# Side-chain swaps in a minibinder against a DUF4188 domain-containing protein

The target is a DUF4188 domain-containing protein from a Chloroflexia bacterium.

Target sequence: MRKRTPTVQADRYRADFPEGTVVLLIGMRVNSIWRLRTWLPVFVAMPRMLRELARQPELGLLGARTEVAWRRATVIQYWESMDKLMAYSAANDREHLPAWKAYNVSAKRSGPVVGIWHEAYAVHPSTSHIVYRHMPAFGMASAVGEVPKQPVRGHREARSRGIHDVRIMPGNFSASRHHTAPE

Starting minibinder: MKEKALWVAFGLANLVFKAGDDAEKMLEKVMAASDDEVEALLDEFKDELKDKLTDEEVNAIEDKLNQ

Backbone model:
Amino acid sequence: MRKRTPTVQADRYRADFPEGTVVLLIGMRVNSIWRLRTWLPVFVAMPRMLRELARQPELGLLGARTEVAWRRATVIQYWESMDKLMAYSAANDREHLPAWKAYNVSAKRSGPVVGIWHEAYAVHPSTSHIVYRHMPAFGMASAVGEVPKQPVRGHREARSRGIHDVRIMPGNFSASRHHTAPE
Amino acid sequence: MKEKALWVAFGLANLVFKAGDDAEKMLEKVMAASDDEVEALLDEFKDELKDKLTDEEVNAIEDKLNQ
């Protein structure tokens, strides 16, 4: 692809993060490959939720990354708090709850054609270990805005590169609410 | 026919996580199409999906469907 290549950090870096941060793993698996009309809409519904959350950072999503494999997709999400994650999950006027209800109706009608799962973990800096080597802005560090600035050869690029130029797209974005960007 | 439909389905699944609006519009058309219309849509969408996916993604779908 000819899109912007992420800048790889030359040195190892670590990141701290706020107490109460939540890591959510959420995914889908195709169990019956030939039942396309049943499983494909489930796969399409996830990006709708991610787009809603990307447009409204106040809802609490700090960042997300999608990993797609054969028959499976997994989204790794970083949330400000468990309270905000649960409030979003239960909100009738948001994308998640109606999609979950629709999935349950389909599952009763069609059986186990597609599986969904999620695991949410409240994490603590004191019991966590985060290290990146030869990685661009990534994971928790990208989500909370704790990626070291990169020196620029011959030019000051810190102001243009101190902020991640991650385009907000379905399945992969970074939206830090604690960002104190120079204007 | 059946393999073509699976190809398009996995192509759409891959695309929705990259550019969901395009993939959602394609899905809506497929789900609404009559049996008479769907064959032409699958041909059109397979060509469009090949343009939007990487060669690696296309090869992965084809390899799995040819096993």

All structures and outcomes here are predictions from a structural model, plausible but not checked by experiment.

## Round 1: L12G+G20S+K64E

With L12G+G20S+K64E, computed binding falls far below that of the starting design. Before the swaps, binder Leu12 rests on target Leu40, binder Lys64 lies against target Trp70, and binder Gly20 only grazes target Arg51. The variant cannot be placed reliably, so its contacts are unknown. Glycine at position 12 removes a nonpolar side chain and tends to loosen a helix, but the other swaps may share the blame. The starting design is kept.

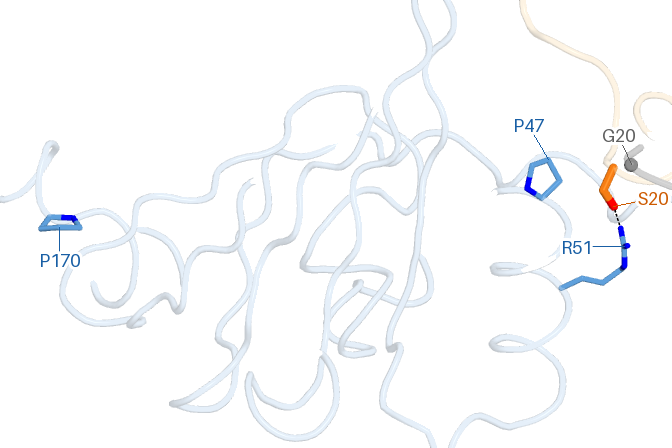
G20S is shown near target Pro47, Arg51 and Pro170, with the old side chain in gray, the new one in orange and target residues in blue. Dashes in these pictures mark polar contacts in a single prediction; some don't hold up in repeat predictions, and the text doesn't count them.

## Round 2: L6E+A13I+V30Y

L6E+A13I+V30Y raises computed binding, and this variant becomes the best design so far. Where binder Ala13 reaches only target Phe43, the larger isoleucine also meets target Trp39 and Arg71. Binder Val30 hardly reaches target Arg37, whereas Tyr30 lies against it and target Leu36, with a backbone hydrogen bond to the arginine. Binder Glu6 keeps the leucine's contact with target Trp34 but gives up Ile33. Better filling of the aromatic patch by Ile13 is a plausible source of the gain, though the swaps are not separated here.

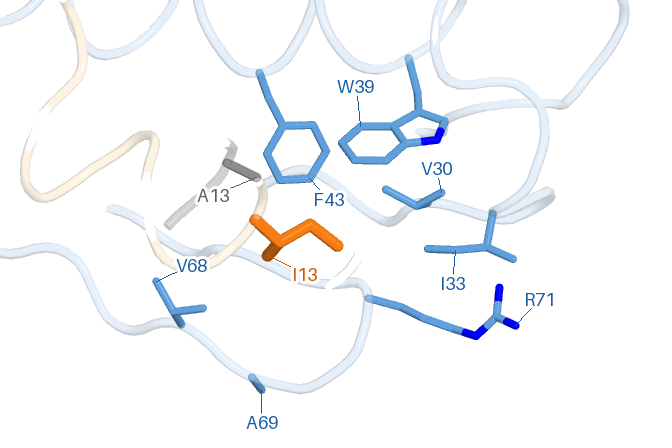
A13I is shown among target residues including Trp39, Phe43, Val68 and Arg71.

## Round 3: E24D

The single swap E24D sends computed binding sharply down. In the best design so far, binder Glu24 forms salt bridges with target Arg48 and Arg51; with aspartate, no dependable arrangement of the complex emerges. Aspartate carries the same charge on a side chain one methylene shorter, which suggests that reach matters here as well as charge.

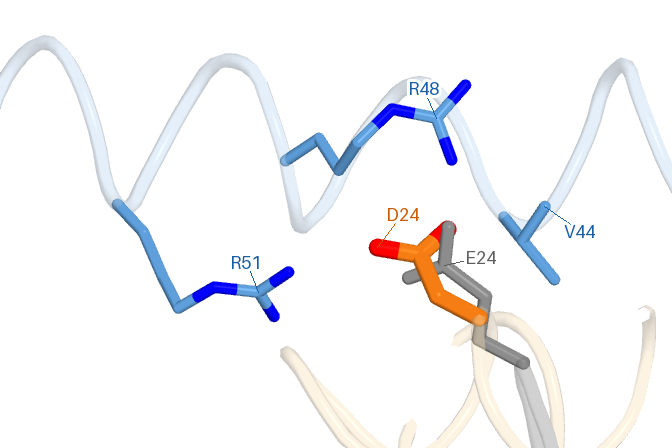
E24D, overlaid on the earlier design's pose, is shown with target Val44, Arg48 and Arg51.

## Round 4: E6F

With E6F, computed binding drops steeply. Binder Glu6 sits against target Trp34, and an aromatic ring might seem a natural partner for that tryptophan. Yet the variant has no trustworthy placement on the target. The rigid ring may fit poorly, or the negative charge may be useful; there are no new contacts to decide between these readings.

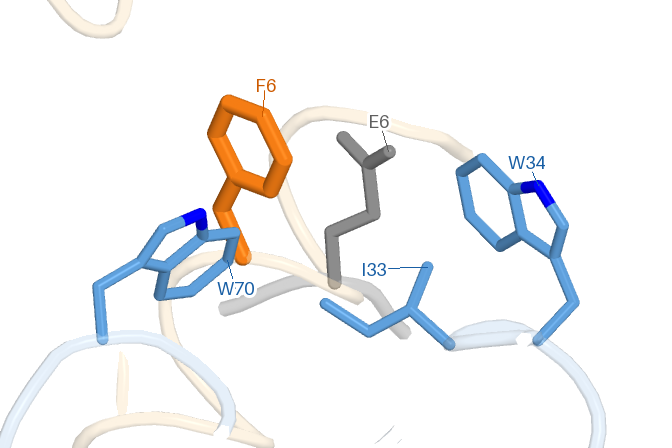
E6F is shown beside target Ile33, Trp34 and Trp70.

## Round 5: E6R+E24S

E6R+E24S takes computed binding a long way down. Binder Arg6 still lies against target Trp34, as the glutamate does. Binder Ser24, however, merely brushes target Val44 and Arg48, and the salt bridges of Glu24 are gone. Binder Phe17 also loses target Phe43. The result agrees with the apparent need for a long acidic side chain at position 24, although reversing the charge at position 6 could add to the cost.

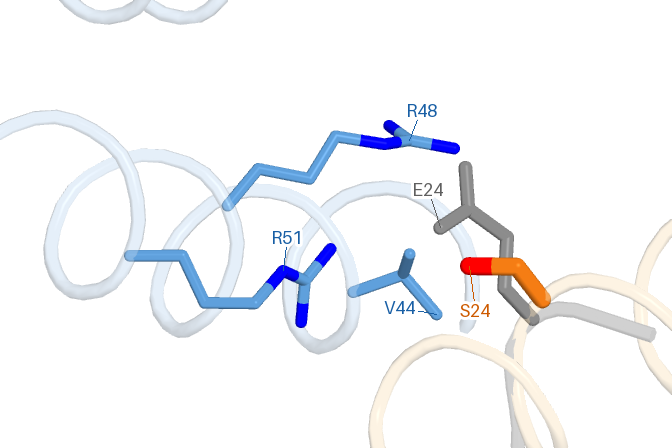
E24S is shown with target Val44, Arg48 and Arg51.

## Round 6: K2M

After K2M, computed binding is far lower than for the best design so far. Binder Lys2, at the start of the first helix, leans on target Trp34, while the methionine variant settles into no clear pose. Lysine can offer an aromatic ring both a hydrocarbon stem and a positive charge. Methionine is similar in length but neutral, so the charge may be what is missed.

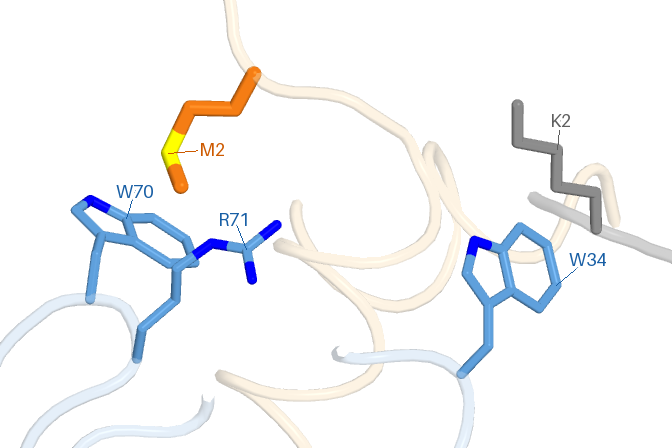
K2M, superimposed on the earlier design's pose, is shown with target Trp34, Trp70 and Arg71.

## Round 7: E6L+M31Y

E6L+M31Y lowers computed binding. Back at binder position 6, leucine regains target Ile33 alongside Trp34. Binder Tyr31 stays against target Arg37, but the hydrogen bonding changes: the backbones of binder residues 31 and 33 no longer bond to the arginine, and the tyrosine bonds to the arginine's backbone instead. Either this rearrangement or the loss of the acid at position 6 could outweigh the added nonpolar contact.

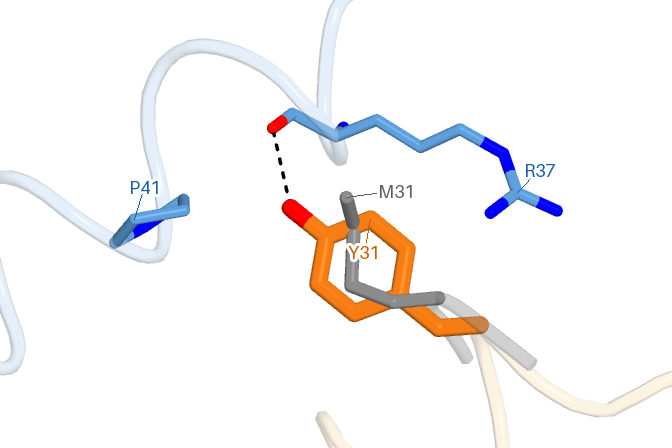
M31Y is shown next to target Arg37 and Pro41.

## Round 8: F17L+L27G+M31Y

Combining F17L+L27G+M31Y brings a large fall in computed binding. Beforehand, binder Phe17 nestles among target Met28, Phe43, Met46, Pro47, Thr66 and Ala73. Binder Leu27 covers target Leu40, Pro41 and Val44, and binder Met31 meets target Arg37. Afterward, the pose is too uncertain to read. Shrinking positions 17 and 27 together probably strips away much of the hydrophobic interface, and glycine may also weaken the second helix.

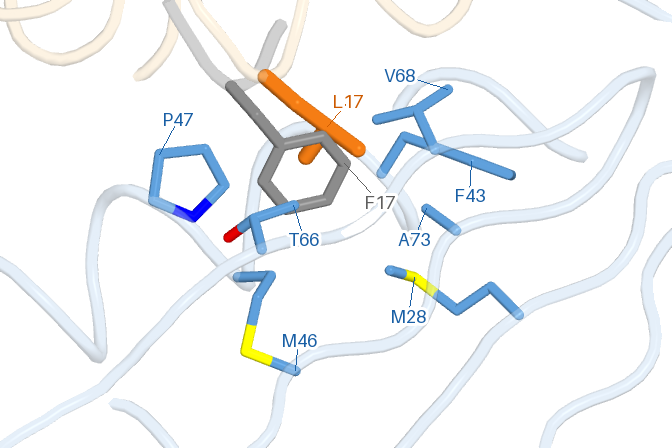
F17L is shown among target residues including Met28, Phe43, Met46 and Pro47.

## Round 9: K2M+D21L

With K2M+D21L, computed binding goes down heavily. The swaps remove the binder lysine that lies on target Trp34 and the binder loop aspartate that pairs with target Arg51, and no reliable complex is predicted. K2M causes a large drop alone, so this round says little about D21L.

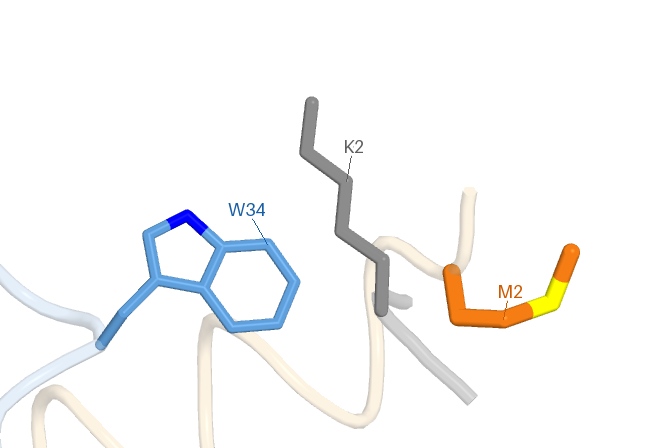
K2M is shown beside target Trp34, with the variant laid over the earlier design's pose.

## Round 10: M1D+Y30V

M1D+Y30V lifts computed binding by a wide margin, and both swaps are carried forward. Binder Met1 has no stable contact, and Asp1 only skims target Trp34. Binder position 30 returns to its starting valine, which now lies against target Leu36 and Arg37, so those contacts do not require tyrosine.

Elsewhere, binder Glu6 gains contact with target Trp70 and a salt bridge to target Arg71. Binder Phe10 trades target Ile33 and Arg71 for Ala69, and binder Asp21 loses its bridge to target Arg51. Aspartate near a helix's amino end often stabilizes it, which might help seat the first helix, but neither swap can be credited alone.

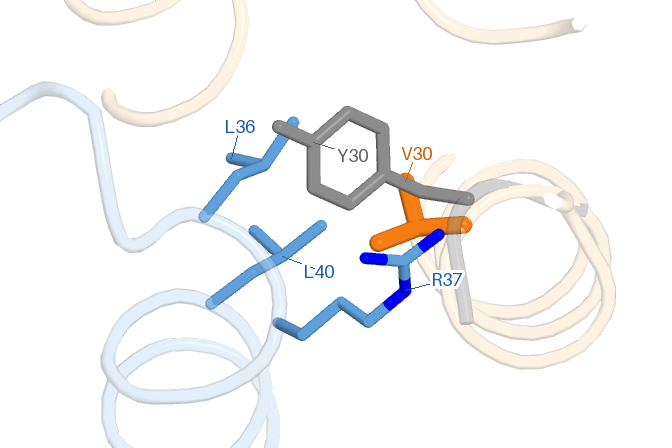
Y30V is shown with target Leu36, Arg37 and Leu40, with the old binder laid over the new pose.

## Round 11: F17P

Under F17P, computed binding goes down from the new best design so far. Binder Phe17 spans target Met28, Met46, Pro47, Thr66 and Ala73, of which proline keeps only Thr66. Binder Glu6 also shifts from target Trp70 and Arg71 back to Trp34. Proline probably leaves the largely nonpolar pocket underfilled, and it may distort the helix because it lacks a backbone amide hydrogen.

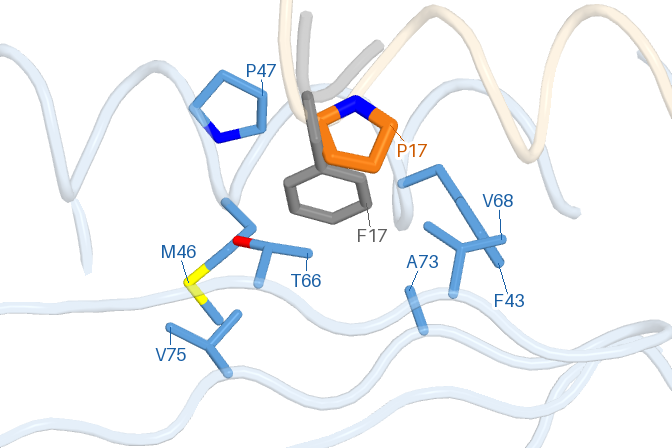
F17P is shown with target residues including Met46, Pro47, Thr66 and Ala73.

## Round 12: I13V+K64G

I13V+K64G cuts computed binding severely. Binder Val13 retains target Trp39, Phe43 and Val68 but no longer reaches Arg71. Binder Gly64 has almost none of the lysine's contact with target Trp70. In addition, binder Ala5 and Ala9 lose target Trp34 and Ile33, respectively. Both swaps withdraw side-chain surface from the same target loop, which may explain the size of the drop.

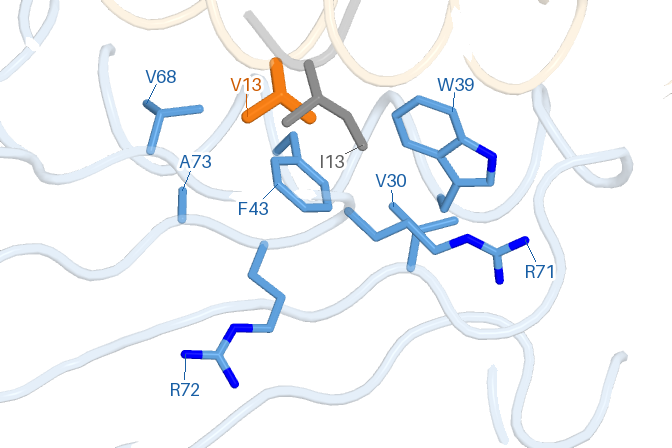
I13V is shown among target residues including Trp39, Phe43, Val68 and Arg71.

## Round 13: V38E+E57Y

For V38E+E57Y, computed binding declines. Binder position 38 exchanges a glancing contact with target Arg37 for one with target Trp34, and binder position 57 has no lasting contact in either form. Binder Ser34 gains a backbone hydrogen bond to target Arg37, while binder Glu6 loses target Trp70. These small shifts do not clearly explain the result.

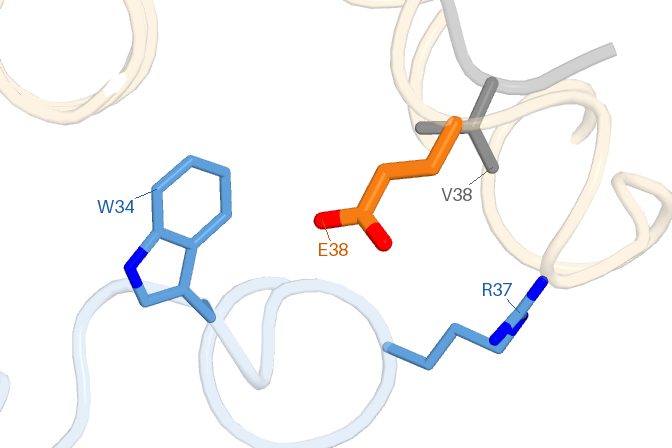
V38E is shown near target Trp34 and Arg37.

## Round 14: F17I+V38Y

F17I+V38Y moves computed binding down. Binder Ile17 touches target Thr66 and Val68 but misses Met28, Met46, Pro47 and Ala73, all of which phenylalanine reaches. Binder Tyr38 picks up target Leu36, while binder Glu24 loses target Val44. The new contact at the edge apparently cannot make up for a less well filled pocket.

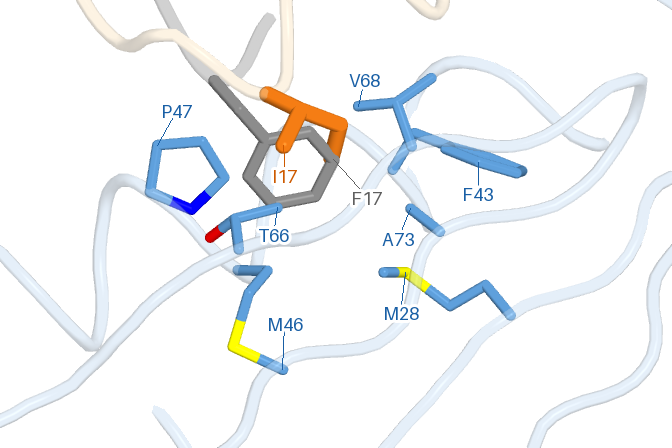
F17I is shown with target residues including Met46, Pro47, Thr66 and Val68.

## Round 15: F10N

With F10N, computed binding goes up, giving a new best design so far. Binder Phe10 lies against target Ala69 and Trp70. Asparagine keeps the tryptophan contact and adds a hydrogen bond to the backbone of target Arg71. Binder Ile61 now meets target Trp70 too, although binder Phe17 loses target Met28. Loops often expose backbone groups that lack partners, so a compact polar side chain may suit this spot better than a ring.

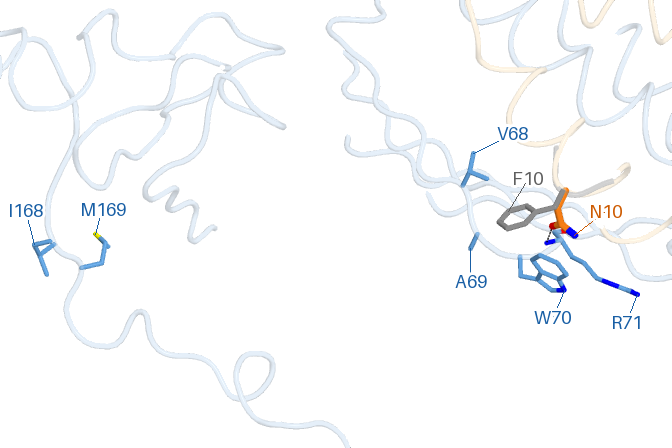
F10N is shown beside target residues including Ala69, Trp70 and Arg71.

## Round 16: K64Y

K64Y leaves computed binding essentially level, and the lysine stays. At binder position 64, both lysine and tyrosine lie against target Trp70. A long hydrocarbon stem and an aromatic ring seem to serve about equally well, suggesting that covering the tryptophan matters more here than positive charge.

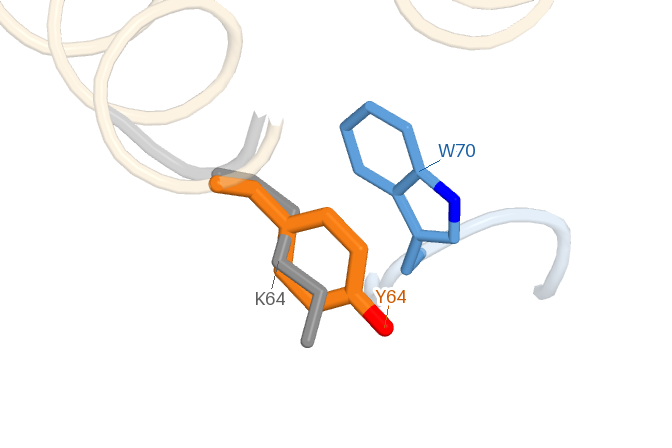
K64Y is shown with target Trp70.

## Round 17: N14E+F17V+M31V

N14E+F17V+M31V brings computed binding down. Binder Glu14 makes fuller contact with target Val68 than asparagine does, and binder Asp21 regains its salt bridge to target Arg51. Against that, binder Val17 reaches only target Thr66 and Val68, binder Val31 scarcely meets target Arg37, and binder Ile13 loses target Trp39. The two smaller side chains likely give up more than the new contacts return.

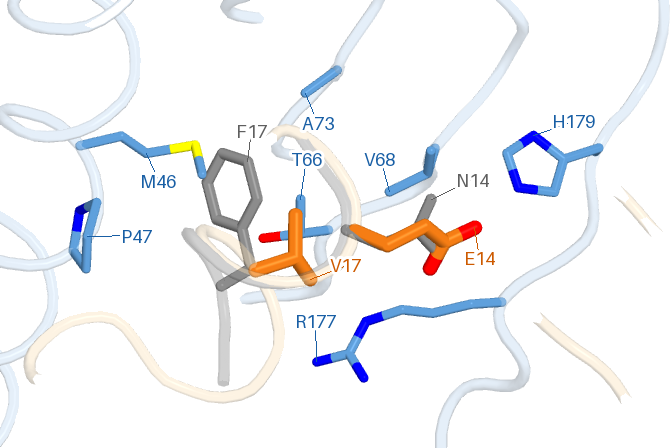
F17V and N14E are shown with target residues including Met46, Pro47, Thr66 and Val68.

## Round 18: N10W

With N10W, computed binding plunges. Binder Trp10 rests on target Ala69 and Trp70, much as phenylalanine does. The hydrogen bond to the backbone of target Arg71 disappears, as does the contact between binder Ile61 and target Trp70, although binder Phe17 recovers target Met28. This reverses the contact changes of round 15 and supports the inference that a small hydrogen-bonding residue fits here better than aromatic bulk.

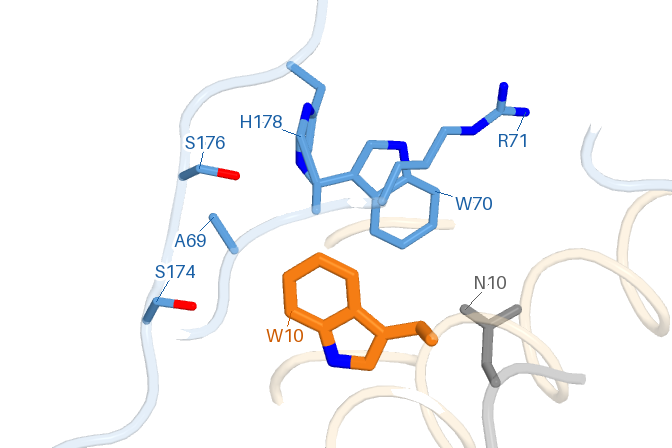
N10W is shown near target residues including Ala69, Trp70 and Arg71.

## The resulting design

The best design overall comes from round 15, with computed binding far above that of the start. It carries M1D+L6E+F10N+A13I, position 30 having returned to valine.

Final sequence: DKEKAEWVANGLINLVFKAGDDAEKMLEKVMAASDDEVEALLDEFKDELKDKLTDEEVNAIEDKLNQ

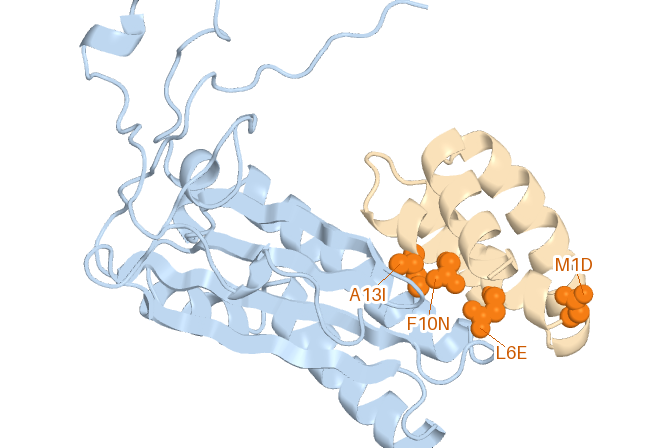
The whole final complex is shown with the target in pale blue, the binder in pale orange and the side chains that differ from the start as orange spheres.

## What this target wants from a binder

The predictions favor a well filled hydrophobic center. Binder Ile13 covers target Trp39, Phe43 and Val68, while binder Phe17 reaches target Met46, Pro47, Thr66 and Ala73. Binder Leu12, Val16 and Leu27 extend this nonpolar face along the target helix. Every variant with a smaller residue at position 17 has lower computed binding, though only proline is tested alone.

Around that center, the predictions favor acids facing target arginines: binder Glu24 with target Arg48, binder Glu6 with target Arg71, and binder Asp35 with target Arg37. That last arginine also bonds to the binder backbone at Val30 and Ala33. Binder position 10 does best with asparagine, which reaches the backbone of the target loop. Binder Asp1 accompanies a large predicted gain, but its own role is unresolved.

The target's loop tryptophans appear to want substantial side chains against them: binder Lys2 on target Trp34, and binder Ile61, Leu65 and either lysine or tyrosine at 64 on target Trp70. The predictions argue against shortening binder Glu24, replacing Lys2 with methionine, placing aromatic rings at binder positions 6 or 10, and putting glycine or proline where a helix side chain meets the target.